The target is a PIN domain-containing protein from Alphaproteobacteria.

Target sequence: MRHLLLDTHAWAWSMTADIRLSATAIAAIEQAETVSISAISLFEIGQKVRFGKWPEMAPFLDQLIPLAKEQGGRLLEVSLETSLLAATLAWDHRDPFDRIIAATAITRGLQLISTDSGFAALAVMQKWPGLVW

Starting binder: DDEDDEDERERRFRFARKLIIRLQRKIKRLREEAGDDPDPRSLWKLWLKLIIEQRRDREKGRRRRRDRDDD

In silico complex, binder last:
């Protein structure tokens, strides 16, 4: 049984029918038992819209939570364990959003849907559930 | 060519908004018919079907715009 976590861009692309959401990601979501979205993705979208870095998502800000649920998504809070793991992962990736996403995947046992090849380095970890794209 | 990029972003917003409204209507109908919330796997399948349909419609629109621009 597959249990997936969408990274922020994969989730945004699923909301906007963006062609950048890969055929492999679509097939994986279709076959998944659960599809989860982290609360950190809400923050990332909101911050990037506020800074003018993601204007495409501005019209959706007030709908993000209900839309995740209407899609069938499982919204996850960032636990204390996840927060600490994100800070301490032996991974040379500096983006705090990506570090929290990776830590969520590990602590929750979720395969990550992401186009960011930087996550591939985590495959050396025994507890890394996997990257799908 | 910032104006072309901005116009494309606006078209994507309108397109995605239409997709979301269609999904919300389908979910409302399913709740009314079943008397319960649909399970999450069924919701994702509906959403993916709408994405695939919208991609096909967008590809037709992009091809027509490219043909028009070439003229």
């Amino acid at each position: 049984m597959r249990h997936l976590l969408l990274d922020t861009h994969a989730w945004a692309w699923s909301m906007t029918a963006d062609i950048r959401l890969s055929a492999t990601a679509i097939a994986a979501i279709e076959q998944a038992e659960t599809v989860s979205i982290s609360a950190i993705s809400l923050f990332e979208i909101g911050q990037k819209v506020r800074f003018g870095k993601w204007p495409e998502m501005a019209p959706f800000l007030d709908q993000l939570i209900p839309l995740a649920k209407e899609q069938g998504g499982r919204l996850l809070e960032v636990s204390l364990e996840t927060s600490l793991l994100a800070a301490t992962l032996a991974w040379d990736h500096r983006d705090p959003f990506d570090r929290i996403i990776a830590a969520t995947a590990i602590t929750r046992g979720l395969q990550l849907i992401s186009t960011d090849s930087g996550f591939a380095a985590l495959a050396v970890m025994q507890k890394w559930p996997g990257l799908v794209w | 060519d910032d104006e072309d990029d901005e116009d494309e972003r606006e078209r994507r917003f309108r397109f995605a908004r239409k997709l979301i409204i269609r999904l919300q209507r389908k979910i409302k109908r399913l709740r009314e018919e079943a008397g319960d919330d649909p399970d999450p796997r069924s919701l994702w399948k509906l959403w993916l079907k709408l994405i695939i349909e919208q991609r096909r419609d967008r590809e037709k629109g992009r091809r027509r715009r490219r043909d028009r621009d070439d003229d």

All structures and binding effects described here are computed rather than measured.

## Trial 1: P40→I and R58→M

Both replacements are in the binder's second helix. P40 rests against the target's G72, and R58 hydrogen-bonds to the target backbone at T16 and A17.

The variant looks like a worse binder than the reference, which is the starting design. No reliable bound structure emerges. Methionine cannot make arginine's hydrogen bonds, but either change could be responsible.

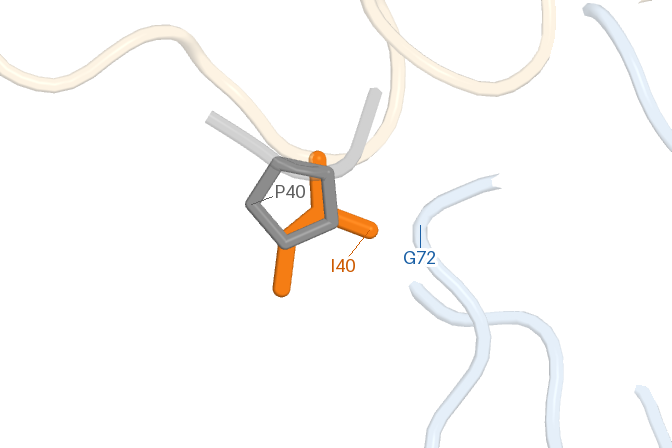
P40→I beside the target's G72, with the old side chain in gray, the new one in orange and target residues in blue. In every panel, a dashed line is a polar contact in that particular model; some don't hold up in repeat predictions, and the text doesn't count them.

## Trial 2: Q24→L and E59→R

Q24, in the binder's first helix, lies against the target's E70 and hydrogen-bonds to it. E59, in the second, has no lasting contact.

This pair is predicted to give a looser binder than the reference, again with no dependable pose. Leucine offers a carboxylate no hydrogen bond, which may be the problem, though the charge reversal at 59 could also matter.

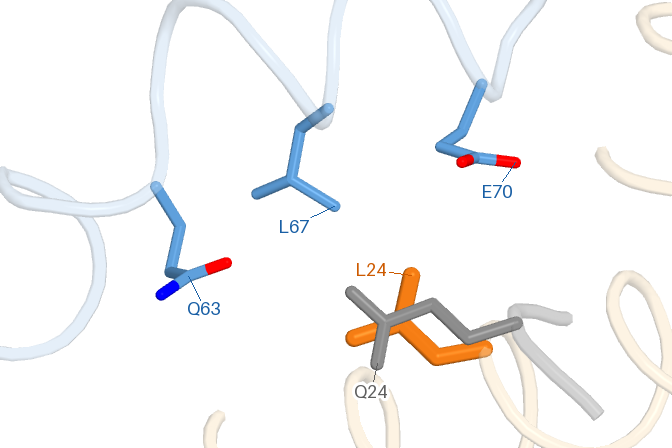
Q24→L with the target's Q63, L67 and E70.

## Trial 3: Q24→R and L43→K

Two positive charges replace the binder's Q24, the partner of target E70, and L43, which touches target G72 from the second helix.

With both in place, predicted affinity rises, and this design becomes the reference. R24 forms a salt bridge with E70 and a hydrogen bond to the target's Q63. K43 keeps the G72 contact, reaches E70 and hydrogen-bonds to the target backbone at K69. Long, positive side chains plausibly suit this acidic spot, though the credit is shared.

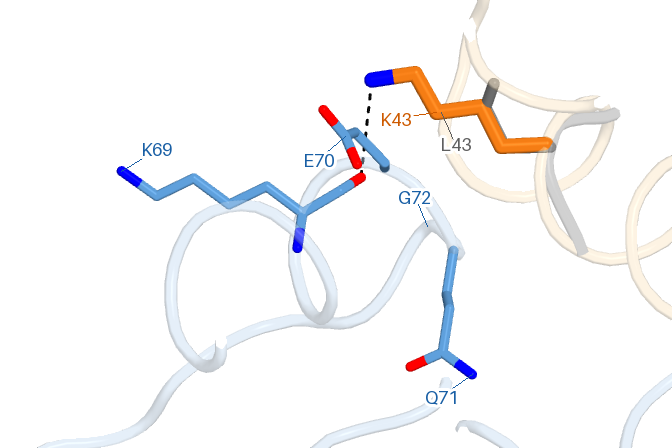
L43→K with the target's K69, E70, Q71 and G72.

## Trial 4: R41→Y

In the reference, the binder's R41 hydrogen-bonds from the second helix to the target backbone at A32.

According to the model, tyrosine here sharply decreases binding. It only grazes the target's E30, A32 and E33, and the binder shifts position. The large, rigid ring may fit poorly against this loop.

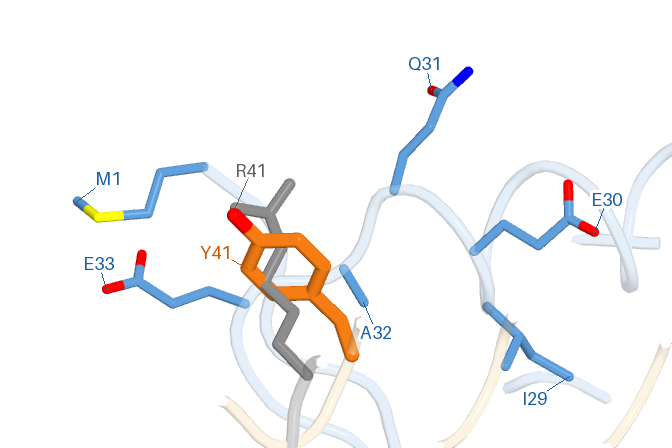
R41→Y with the target's M1 and I29 through E33.

## Trial 5: R41→M and L48→I

Methionine replaces R41 and its bond to target A32. Further along the helix, isoleucine replaces L48, which sits against the target's I26, I29 and E30.

The variant looks like neither a better nor a worse binder in the prediction, so the reference stays. M41 lies along target residues A32 to V35, and I48 keeps leucine's partners. Flexible packing may make up for the lost hydrogen bond.

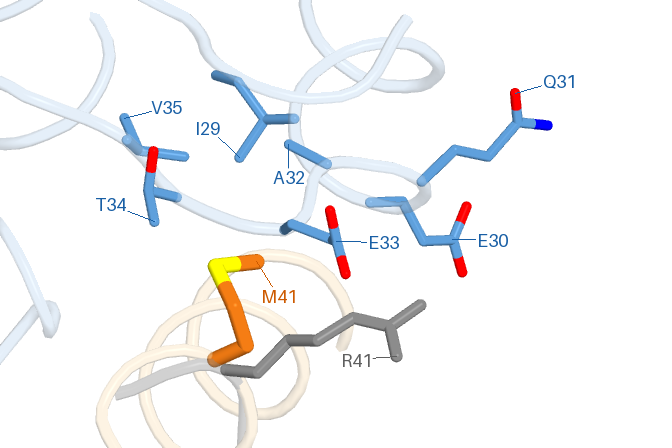
R41→M with the target's I29 through V35.

## Trial 6: R24→Y and L48→Y

Tyrosines replace the binder's R24, which engages target Q63 and E70, and L48, which covers target I26, I29 and E30.

The result is a far looser predicted binder, without a trustworthy pose. The salt bridge is no longer possible, and a ring may crowd the space that leucine or isoleucine fills. The two effects cannot be separated.

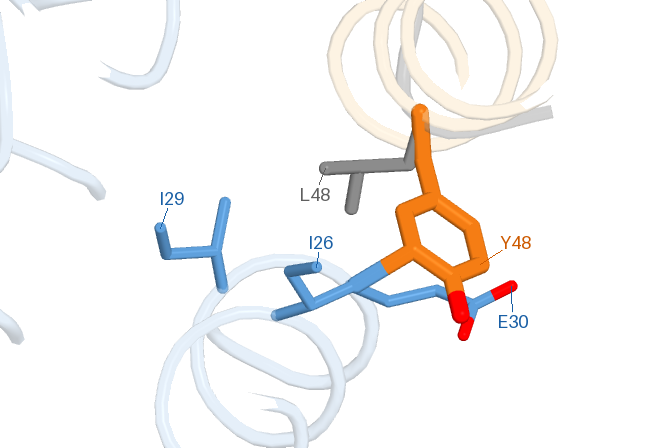
L48→Y with the target's I26, I29 and E30.

## Trial 7: L19→E and R41→H

L19, in the binder's first helix, just brushes the target's A17. R41 bonds to the target backbone at A32.

With these replacements, affinity is expected to hold steady, and the reference is unchanged. E19 makes no lasting contact, while H41 hydrogen-bonds to the target backbone at E30 and A32 and touches Q31. Position 41 apparently needs no full charge and can take a ring smaller than tyrosine's.

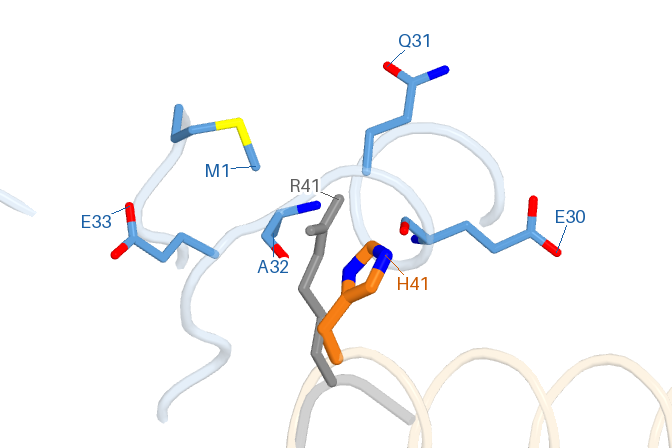
R41→H with the target's M1 and E30 through E33.

## Trial 8: K45→Y and W47→Y

In the binder's second helix, K45 lightly touches the target's E30. W47 presses against target S14, M15 and Q71 and hydrogen-bonds to the S14 backbone.

The model has this pair greatly decreasing binding, and it finds no convincing pose. Losing a positive charge near E30 could hurt, as could reshaping the ring at 47.

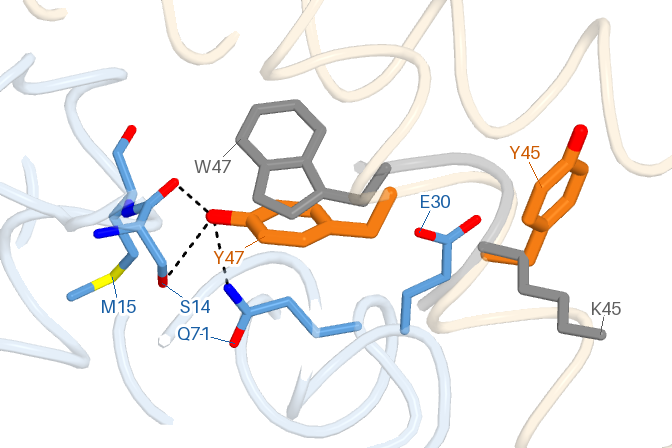
W47→Y and K45→Y with the target's S14, M15, E30 and Q71.

## Trial 9: W47→F and I52→Y

Phenylalanine replaces W47 against target S14, M15 and Q71. Tyrosine replaces I52, which touches target I26 from the same helix.

This variant looks like a better binder in the prediction and becomes the reference. F47 keeps tryptophan's packing partners without the hydrogen bond, so that bond seems dispensable. Y52 has no consistent contact, and the binder's R55 trades a backbone bond to target L21 for one to A17. These contacts do not clearly explain the gain.

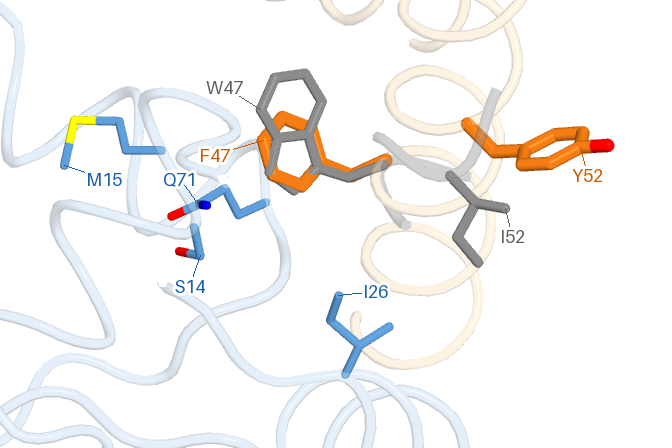
W47→F and I52→Y with the target's S14, M15, I26 and Q71.

## Trial 10: R24→S and P40→N

Small polar residues replace the binder's R24, partner of target Q63 and E70, and P40, which rests on target G72.

The resulting binder is predicted to hold the target far more loosely. N40 still touches G72, but S24 scarcely reaches E70, and the binder's F47 loses target M15. Serine is probably too short for arginine's job, although removing the proline may contribute.

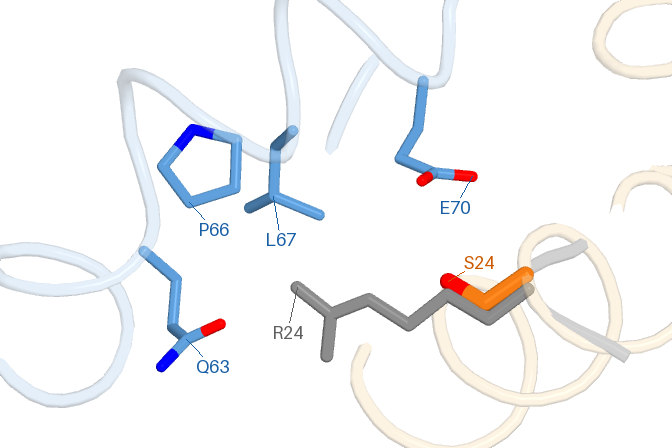
R24→S with the target's Q63, P66, L67 and E70.

## Trial 11: R9→I and R24→V

Both replacements remove arginines from the binder's first helix. R9 touches the target's E56, and R24 bridges to E70.

Carrying both, the binder is expected to lose affinity. I9 has no stable contact, and V24 only skims target L67 and E70. Valine supplies neither the reach nor the charge for a salt bridge.

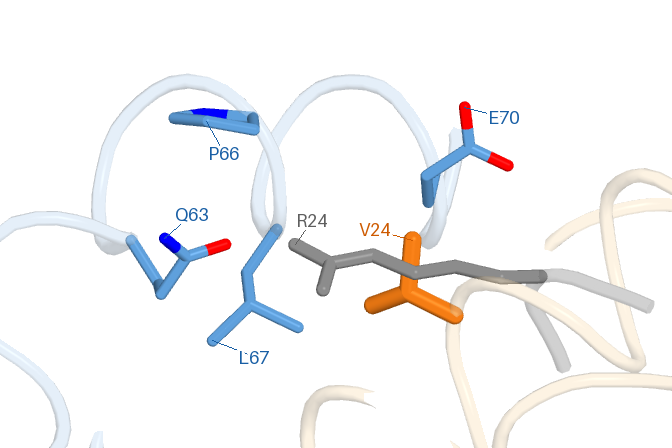
R24→V with the target's Q63, P66, L67 and E70.

## Trial 12: R9→I

Now the binder's R9, which lies against target E56, is replaced alone.

According to the model, binding is essentially unaffected, and the reference stays. I9 still touches E56, so charge seems unnecessary here. That points to R24→V as the likely cause of the previous loss.

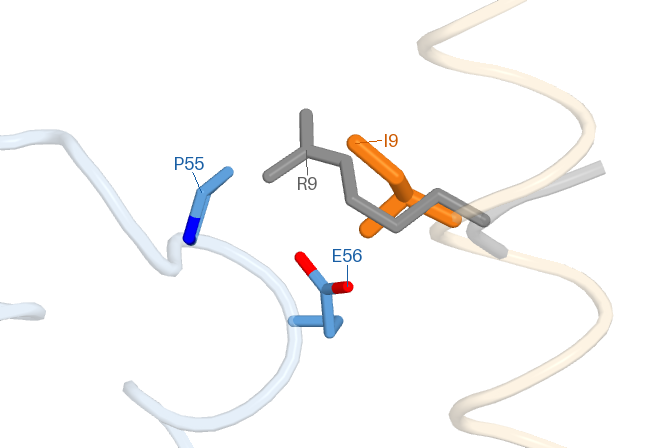
R9→I with the target's P55 and E56.

## Trial 13: F15→I and P40→D

F15, in the binder's first helix, contacts the target's A17, while P40 contacts G72.

The variant looks like a worse binder in the prediction. I15 touches target T16 instead, and D40 stays on G72. The binder's W44 and F47 lose target S14 and M15, respectively, just as when asparagine occupied position 40. Proline may help position the start of the second helix, but it is never replaced alone.

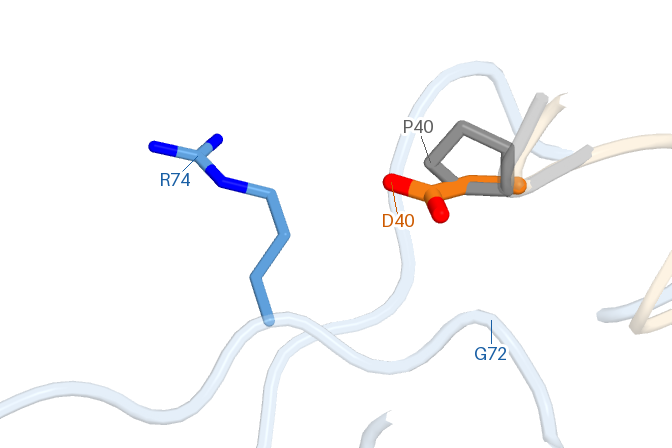
P40→D with the target's G72 and R74.

## Trial 14: F47→Y

This replacement adds a hydroxyl to the binder's F47, which sits against target S14, M15 and Q71.

The result is predicted to bind about as tightly as the reference, which is kept. Y47 hydrogen-bonds to the target backbone at S14 and M15, perhaps only repaying the cost of taking its hydroxyl out of water. Since tyrosine is tolerated here, K45→Y becomes the likelier culprit in trial 8, although the surrounding design differs.

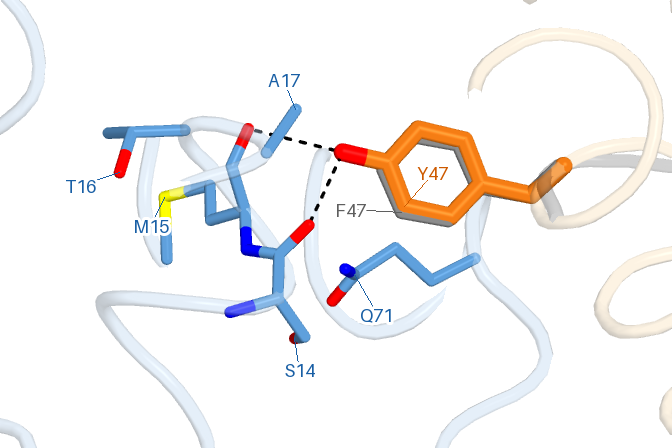
F47→Y with the target's S14 through A17 and Q71.

## Trial 15: I51→V

The binder's I51, in the second helix, touches the target's A17. Valine is one carbon smaller.

With valine, predicted affinity rises, making this the new reference. V51 still touches A17, while the first helix settles differently: the binder's F13 moves from target F60 to A58, A16 meets target P59, and R17 hydrogen-bonds to the P59 backbone. Less bulk may allow a better fit, but similar shifts occur in trials 7 and 11 without a gain, so the explanation is uncertain.

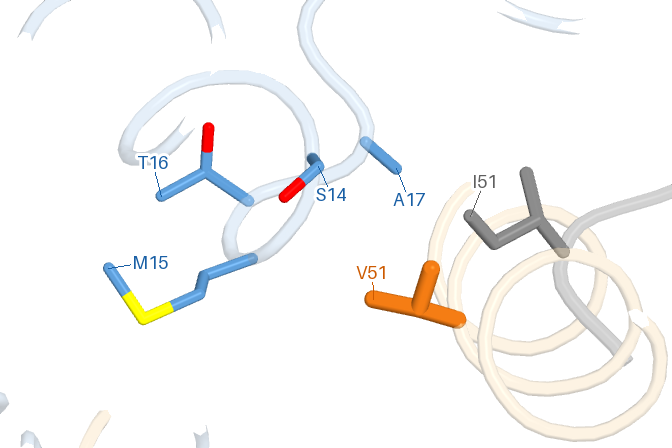
I51→V with the target's S14 through A17.

## Trial 16: K45→R and E53→P

In the binder's second helix, K45 lies against the target's E30, and E53 has no regular contact.

The model shows a large decrease in binding. R45 keeps the E30 contact and adds a bond to its backbone, while P53 makes no steady contact. The binder's R17 and I20 both lose target P59. A mid-helix proline breaks backbone hydrogen bonding and is the likelier cause, though it is not tested alone.

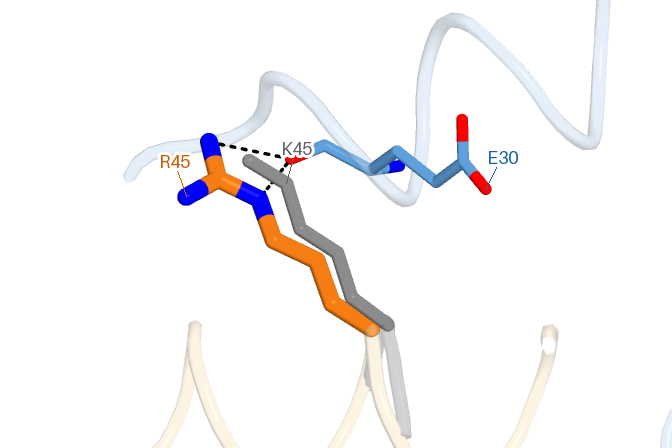
K45→R beside the target's E30.

## What this target wants

The best design comes from trial 15 and carries Q24→R, L43→K, W47→F, I51→V and I52→Y. It is predicted to bind far better than the start, with a confidently modelled interface.

Final binder: DDEDDEDERERRFRFARKLIIRLRRKIKRLREEAGDDPDPRSKWKLFLKLVYEQRRDREKGRRRRRDRDDD

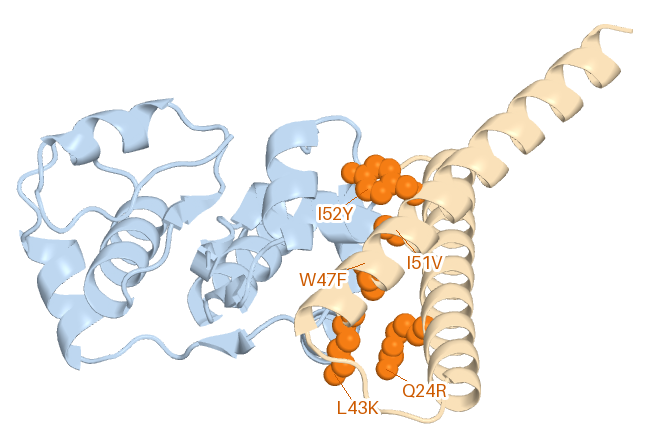
The final complex, with the target in pale blue, the binder in pale orange and the side chains that differ from the start as orange spheres.

On the first helix, the predictions most clearly favor a long, positive side chain at binder position 24, reaching the target's E70 and Q63. The binder's F13, A16, R17 and I20 gather around target P59, with R17 also forming a salt bridge to target D62.

On the second helix, the binder's W44, never varied, packs among target L6, I29, V35 and Q71 to G73, and hydrogen-bonds to the backbone there. The predictions favor phenylalanine or tyrosine at 47 near target M15 and Q71, a medium aliphatic residue at 48, and valine over isoleucine at 51 against target A17. K43 and Y52 each arrive in a successful pair, and in the final model they meet target G72 and the A17, D18 and I26 patch, respectively. Positions 9 and 41 allow some variety.

The predictions argue against uncharged residues at 24 and tyrosine at 41. On evidence from paired replacements only, they also disfavor tyrosine at 45 or 48, giving up P40, and putting a proline in the middle of the second helix.